Mutations in a minibinder against a bacterial response regulator

Target, a bacterial response regulator (possibly a single domain of it): MERQAKILVVDDDPDIREAICAILEAHSHQVVTARDGEEGLDKLKEERPDLIILDLLMPRMDGFAVLKELQDPRRSKYGKIPVLILTSVKEDASRRRYELETGLELNVDDYVEKPIDPHTLVQRVEKLLEKRA

Starting minibinder: SRAEELLRLQRELVRLVRELRREIRTREFRRAVRAARKQLRLARRYRRRVRRGRAGPDARVEAAVLVANLRYLLRVMRRFEREARRAR

In silico complex, binder last:
Amino acid sequence: MERQAKILVVDDDPDIREAICAILEAHSHQVVTARDGEEGLDKLKEERPDLIILDLLMPRMDGFAVLKELQDPRRSKYGKIPVLILTSVKEDASRRRYELETGLELNVDDYVEKPIDPHTLVQRVEKLLEKRA
Amino acid sequence: SRAEELLRLQRELVRLVRELRREIRTREFRRAVRAARKQLRLARRYRRRVRRGRAGPDARVEAAVLVANLRYLLRVMRRFEREARRAR
Repeated sequence: MERQAKILVVDDDPDIREAICAILEAHSHQVVTARDGEEGLDKLKEERPDLIILDLLMPRMDGFAVLKELQDPRRSKYGKIPVLILTSVKEDASRRRYELETGLELNVDDYVEKPIDPHTLVQRVEKLLEKRA
Repeated sequence: SRAEELLRLQRELVRLVRELRREIRTREFRRAVRAARKQLRLARRYRRRVRRGRAGPDARVEAAVLVANLRYLLRVMRRFEREARRAR
């Protein structure tokens, strides 16, 4: 039985969303998209994806706010969905900002910087999906 | 092919931005921005051809990623251009 996962992509850039869709659909995954953090959280509830790919810099509700919502121990309704960060922000800067703003350690399953490398993205996504199986 | 040429030029631009961005003068950076805009227009044309054609998933991935990454790099370069102007 081939593994086919449902992956939520949260990024305000339509070209990024299209690229990730093309990459992951070529590897037999189902992709659902969201344009900002608020839509992302709605889609998490509605679609119950196996993995989320999350950008940090978005208008209205950014990815840091989404992470805070996901990492709230009182909010277990999302379960332990793997989070892969795909963003333009360097990891150490994101770690410092998140700790400053929330007092929490940045706790994500993987961190990948733009620009997108299709091979790296697929490898990282499938590694996280294997870990959850 | 044109797709292979665009991907090679994209990698070269990524390296240039990473290695030289603090040292690039405004005039040189503006020239690079114009070149990146041209590359993006060509990449979008390629993506339109792929969308209209019967290209397989590999071509679809290549075209979509090329556009996304060039647009991202252009935004980064334009941010540096704005910052350089403010420093004057």

All structures, and every gain, loss or tie in binding reported here, were computed rather than measured.

1. As far as binding the target went, Arg60Gln with Tyr72His was predicted to be neutral. On the binder's third helix, Gln60 gave up arginine's salt bridge to target Glu25 and its packing against Ala22. His72 still lay against target Ser88, Lys114 and Pro115, as tyrosine had. A new salt bridge from binder Arg75 to target Asp12 may have offset the loss. The starting design remained the reference.

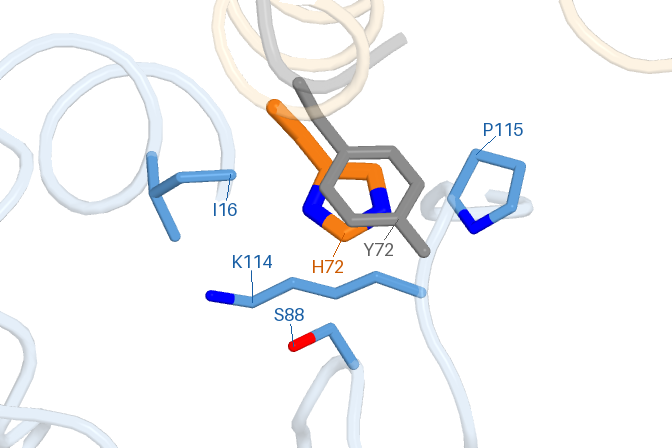
Binder mutation Tyr72His beside target Ile16, Ser88, Lys114 and Pro115, with the old side chain gray, the new one orange and target residues blue. Each close-up shows one of several predicted models, with close polar atoms joined by dashes; a bond that most other predictions lack is treated as absent in the text.

2. With Ala68Gly and Arg71Leu in place, predicted binding was far weaker than for the reference. The complex could not be modelled reliably, so the new contacts were unknown. In the third helix, Ala68 had rested on target Asp15 and Ile16, while Arg71 had paired with Asp13 and Asp15. Glycine removes a packing methyl group and tends to loosen helices, and leucine cannot pair with carboxylates; either could have contributed.

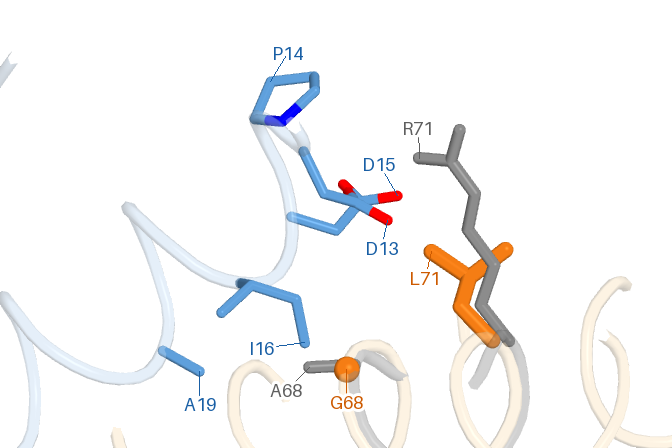
Binder mutations Arg71Leu and Ala68Gly near target Asp13, Pro14, Asp15, Ile16 and Ala19.

3. Once Arg47His, Arg60Tyr and Arg75His were introduced, binding was expected to fall far below that of the reference. His47, on the second helix, replaced salt bridges to target Asp15 and Glu18 with a hydrogen bond to Glu18. Tyr60 also hydrogen-bonded to Glu18 and still touched Ala22, but lost Glu25, while His75 let go of target Asp13. Largely neutral side chains apparently served this acidic surface less well.

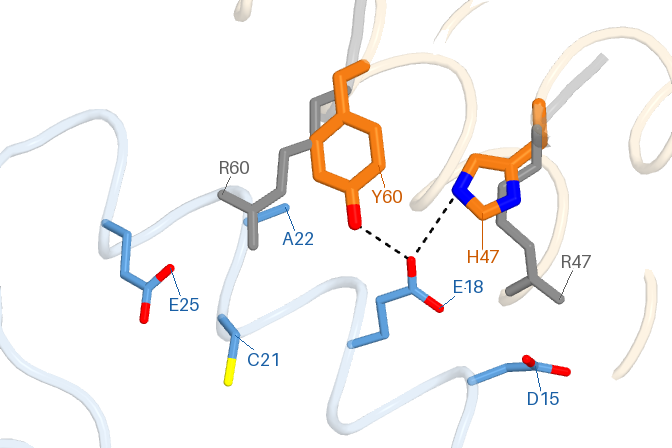
Binder mutations Arg60Tyr and Arg47His near target Asp15, Glu18, Cys21, Ala22 and Glu25.

4. For target binding, the combination of Arg47Leu, Val61Gln and Ala68Leu was computed to be highly detrimental. No dependable binding geometry emerged. Val61, in the third helix, had fitted against target Ala22, Ile23 and Pro118, a nonpolar patch ill suited to glutamine. Leu68 may have crowded target Asp15 and Ile16, and Leu47 could not retain arginine's salt bridges.

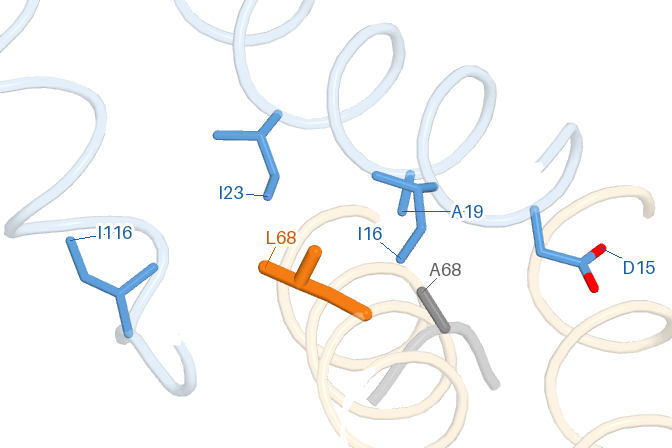
Binder mutation Ala68Leu near target Asp15, Ile16, Ala19, Ile23 and Ile116.

5. With Arg18Glu, Arg47Asn and Arg71Ala in place, modelled binding was about the same as for the reference. Binder position 18, in the first helix, made no lasting target contact in either form. Asn47 hydrogen-bonded to target Glu18, and Ala71 only grazed Asp15. The contacts did not explain why losing the salt bridges of both interface arginines cost so little, but the tie cast suspicion on Gly68 in candidate 2.

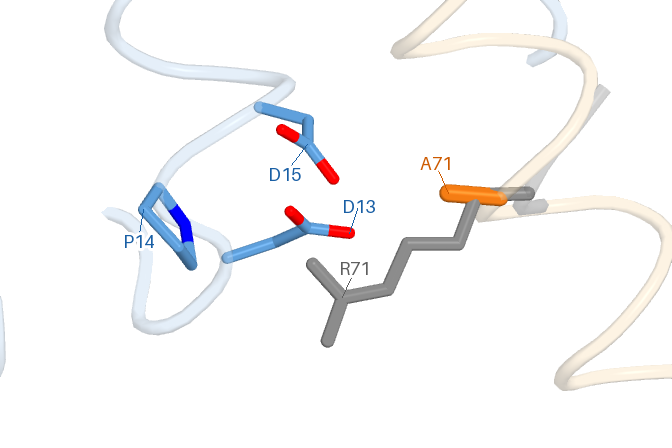
Binder mutation Arg71Ala near target Asp13, Pro14 and Asp15.

6. In the variant carrying Arg18Leu, Arg44Gln and Arg51Val, binding was expected to decrease relative to the reference. Leu18 stayed out of contact. On the second helix, Gln44 and Val51 abandoned salt bridges to target Asp15 and Glu18, respectively. Binder Arg60 picked up Glu18, but Arg47 lost it and Arg71 lost Asp13. The thinner network of charge pairs probably accounted for the decline.

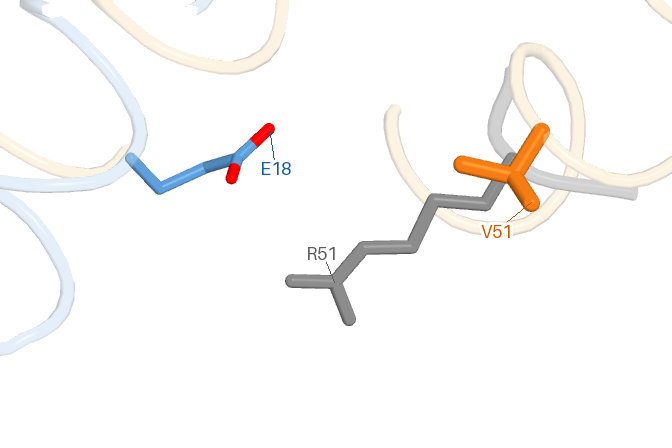
Binder mutation Arg51Val beside target Glu18.

7. As far as binding went, Arg47Leu with Tyr72Trp was predicted to be neutral. Leu47 forfeited its salt bridges and merely brushed target Glu18. Trp72 kept tyrosine's packing against target Lys114 and Pro115 and gained a hydrogen bond to Ser88, as an indole with its ring NH can. A gain may have balanced a loss, or both may have been small. The candidate was not retained.

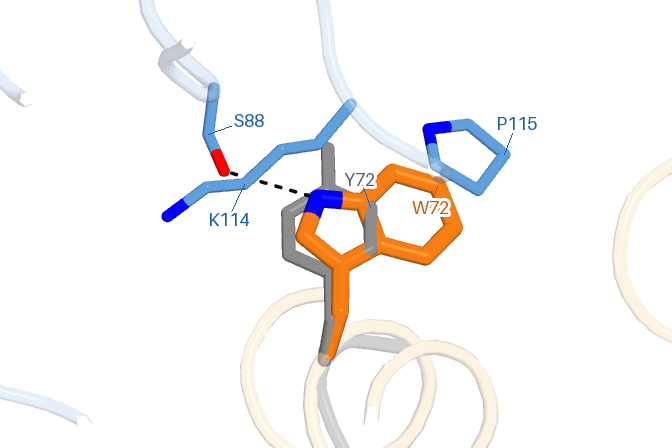
Binder mutation Tyr72Trp beside target Ser88, Lys114 and Pro115.

8. With Val14Ala and Arg60Gln in place, computed binding was weaker than for the reference. Shortening Val14 removed the first helix's contact with target Pro115, and Gln60 again disengaged from Ala22 and Glu25. Because Arg60Gln had been tolerated in candidate 1, the lost nonpolar contact was a plausible cause, although Val14Ala was never examined alone.

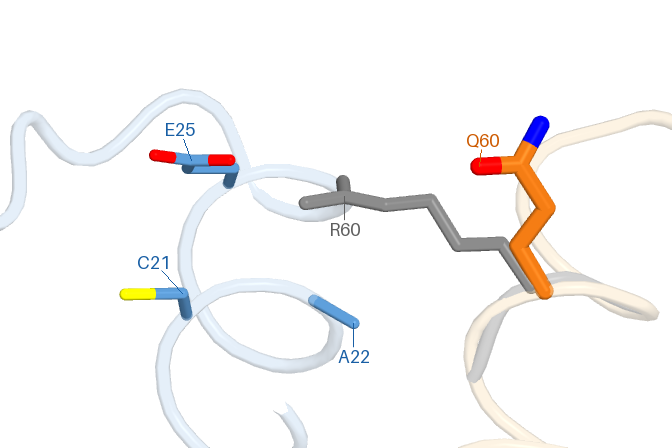
Binder mutation Arg60Gln near target Cys21, Ala22 and Glu25.

9. Once Arg47Lys and Arg75Asn were made, binding was expected to drop below that of the reference. Lys47 preserved the salt bridges to target Asp15 and Glu18, whereas the short, neutral Asn75 no longer reached Asp13. Farther along the third helix, binder Arg60 came away from target Ala22 and Glu25, and Val61 from Pro118. Arg75 may therefore have helped to seat the whole helix.

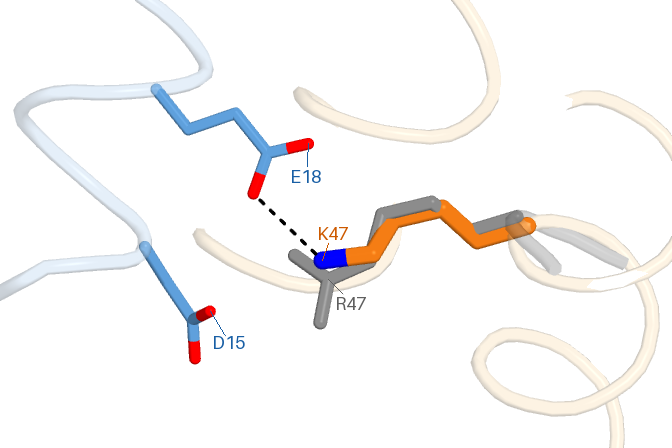
Binder mutation Arg47Lys beside target Asp15 and Glu18.

10. In terms of target binding, Arg60Glu with Asn69Ile was predicted to be severely detrimental. The binder's placement became too uncertain to assign contacts. Glu60 put a negative charge where arginine had paired with target Glu25. Asn69, midway along the third helix, had touched target Pro115 and Ile116 and hydrogen-bonded to the Ile116 backbone, a bond that an isoleucine side chain cannot make.

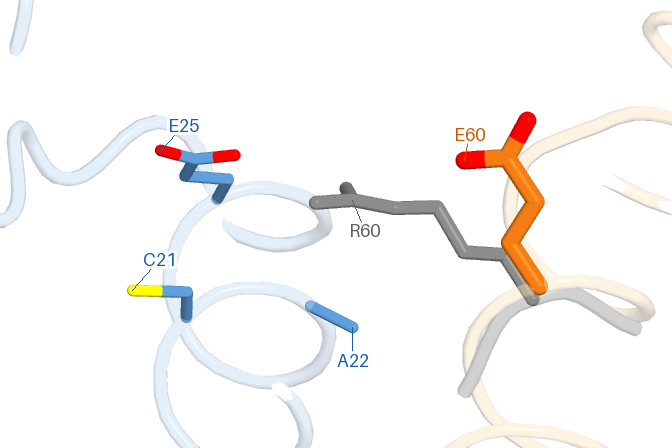
Binder mutation Arg60Glu near target Cys21, Ala22 and Glu25.

11. With Arg51Gln and Ala64Leu in place, modelled binding was weaker than for the reference. Gln51 kept only a glancing contact with its former salt-bridge partner, target Glu18. Leu64, in the third helix, covered the same target residues as alanine, Glu18 and Ala19. Meanwhile binder Arg47 lost Glu18, and Arg60 lost Ala22 and Glu25, so the added bulk may have disturbed its neighbors without finding new partners.

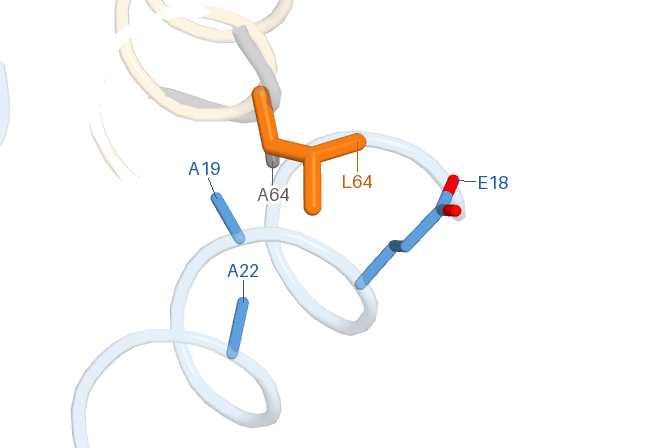
Binder mutation Ala64Leu near target Glu18, Ala19 and Ala22.

12. Once Ala64Glu and Tyr72Trp were combined, binding was expected to increase relative to the reference. Glu64 extended alanine's packing on target Glu18 and Ala19 to Ala22, and Trp72 again hydrogen-bonded to Ser88 while lying against Lys114 and Pro115. These gains apparently outweighed the like charges of binder Glu64 and target Glu18, and the loss of Glu18 as a partner for binder Arg47 and Arg51. Neither mutation could take sole credit. This candidate became the reference.

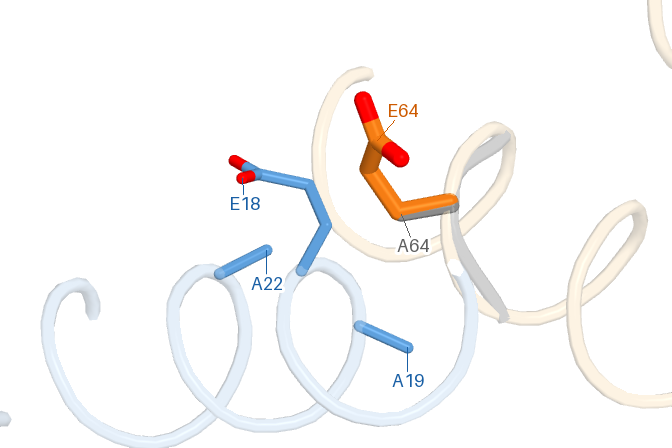
Binder mutation Ala64Glu near target Glu18, Ala19 and Ala22.

13. As far as binding went, the set Glu23Gly, Glu62Asp and Phe80Glu was computed to be beneficial. Position 23 lay in a binder loop and the others in the third helix, and none held a persistent target contact before or after. Binder Arg44 formed a salt bridge with target Asp15, and Arg71 settled against Asp13. Any effect was presumably indirect, as the mutated residues' own contacts did not explain it. All three were carried into the new reference.

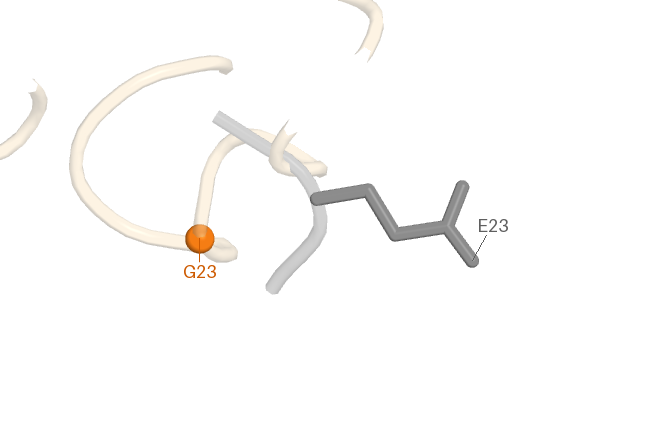
Binder mutation Glu23Gly, with the old binder laid onto the new pose and no target residue close enough to be drawn.

14. With Val61Phe, Asn69Phe and Arg71Glu in place, predicted binding was much weaker than for the reference. The modelling yielded no trustworthy arrangement of the two chains. Phe61 may have been too large for valine's site at target Ala22, Ile23 and Pro118. Phe69 could not supply asparagine's hydrogen bond to target Ile116, and Glu71 brought a like charge to arginine's former partners, Asp13 and Asp15.

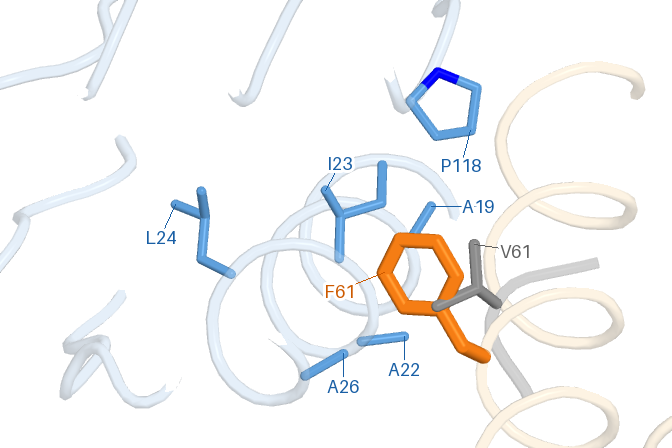
Binder mutation Val61Phe, with the variant laid onto the earlier design's pose, near target Ala19, Ala22, Ile23, Leu24, Ala26 and Pro118.

15. In the variant carrying Arg47Asp and Arg75Lys, binding was expected to decrease sharply relative to the reference. Asp47 lost the salt bridge to target Asp15. The reference's Arg75 had spanned target Asp12 and Asp13, but lysine held only Asp12. Binder Val17 and Arg21 gained contacts with target Glu113 to Pro115, while Arg60 left Glu18, Ala22 and Glu25. This suggested that the binder had shifted, perhaps because Asp47 was repelled by the acidic surface.

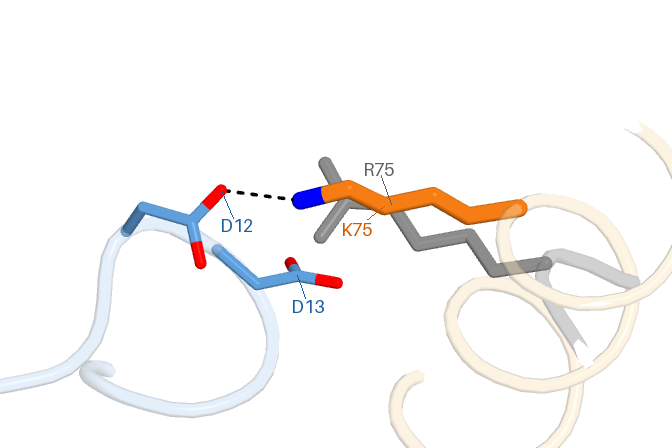
Binder mutation Arg75Lys beside target Asp12 and Asp13.

16. For target binding, Glu64Met with Trp72Phe was predicted to be strongly detrimental. Met64 kept the packing on target Glu18, Ala19 and Ala22, and binder Arg47 and Arg51 regained Glu18. However, Phe72 could touch target Ser88 but not hydrogen-bond to it, binder Arg44 lost Asp15, and Arg60 lost Glu18 and Ala22. Glu64 may have helped position Arg60, so that relieving its apparent repulsion carried a price.

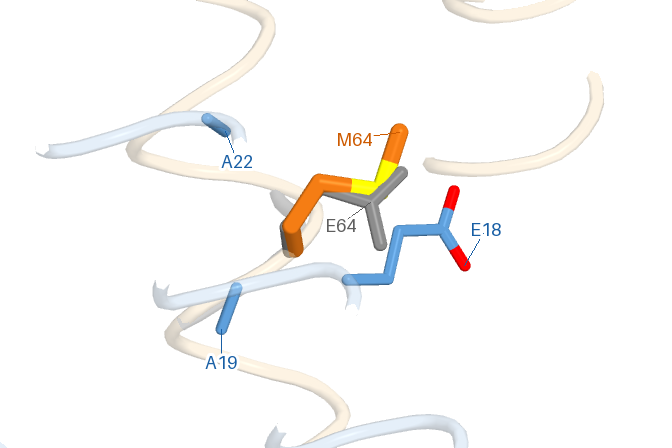
Binder mutation Glu64Met near target Glu18, Ala19 and Ala22.

17. With Arg60Ala, Asn69Leu and Trp72Tyr in place, computed binding was far weaker than for the reference. No reliable model of the complex resulted. Ala60 could not pair with target Glu18 and Glu25, nor could the Leu69 side chain hydrogen-bond to Ile116. Tyr72 merely restored the starting residue. As in candidates 10 and 14, a nonpolar replacement for Asn69 accompanied the loss of a defined interface.

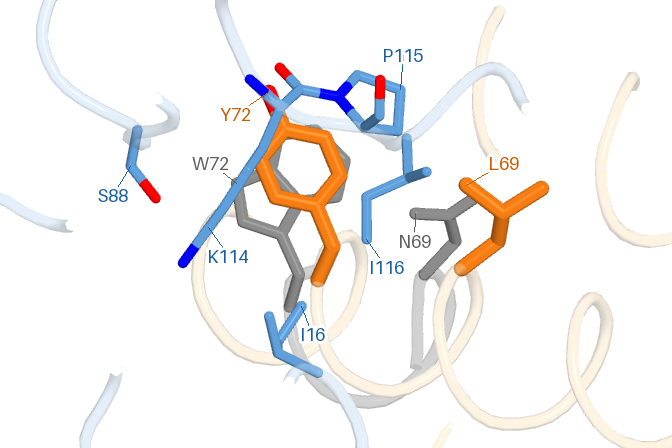
Binder mutations Trp72Tyr and Asn69Leu, with the variant laid onto the earlier design's pose, near target Ile16, Ser88, Lys114, Pro115 and Ile116.

18. Once Arg60Gln, Glu64Arg and Arg75Gly were introduced, binding was expected to fall well below that of the reference. Arg64 turned a like-charge contact with target Glu18 into a salt bridge, but no longer touched Ala22. Gln60 and Gly75 lost their hold on the target, and binder Val61 slipped off Pro118. The new charge pair apparently could not replace those at both ends of the binding stretch of helix.

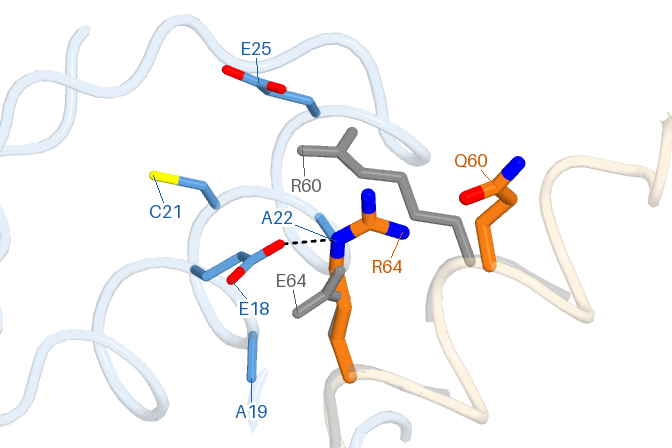
Binder mutations Glu64Arg and Arg60Gln near target Glu18, Ala19, Cys21, Ala22 and Glu25.

The best design overall was candidate 13, which carried Glu23Gly, Glu62Asp, Ala64Glu, Tyr72Trp and Phe80Glu. It was predicted to bind far better than the starting design, through a confidently modelled interface.

Final minibinder: SRAEELLRLQRELVRLVRELRRGIRTREFRRAVRAARKQLRLARRYRRRVRRGRAGPDARVDAEVLVANLRWLLRVMRREEREARRAR

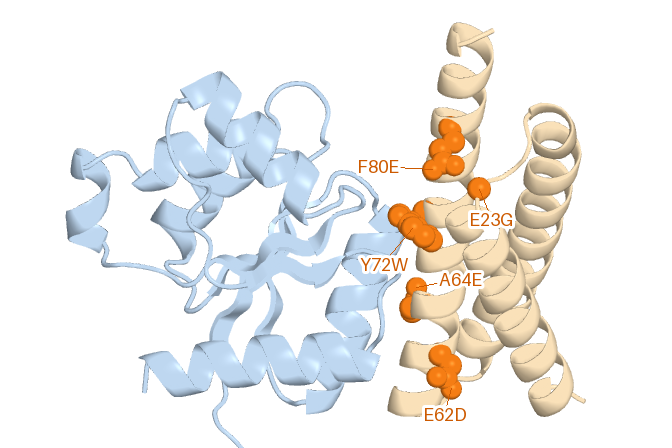
The whole final complex, with the target pale blue, the binder pale orange and side chains that differ from the start as orange spheres.

The predictions favored a binder whose third helix presented compact nonpolar residues: Val61 and Val65 against target Ile23 and Pro118, Val67 against Asp15, and Ala68 against Asp15 and Ile16. Beside them, they favored the hydrogen-bonding amide of Asn69 at the target's Ile116 backbone, and Trp72, an aromatic donor that bonded to Ser88 while covering Lys114 and Pro115. Glu64 belonged to the favored combination despite lying near target Glu18.

Around this core, the target's acidic residues called for positive charge. Binder Arg75 paired with Asp12 and Asp13, Arg71 with Asp13 and Asp15, Arg60 with Glu18 and Glu25, and Arg44 and Arg47 with Asp15. Neutral residues were sometimes tolerated at binder positions 47, 60 and 71, but every candidate that replaced Arg75 had weaker predicted binding.

The predictions argued against acidic residues at binder positions 47, 60 and 71, nonpolar residues at 69, polar or bulky residues at 61, and either glycine or leucine at 68. Because mutations always came in groups, these preferences remained inferences about each position.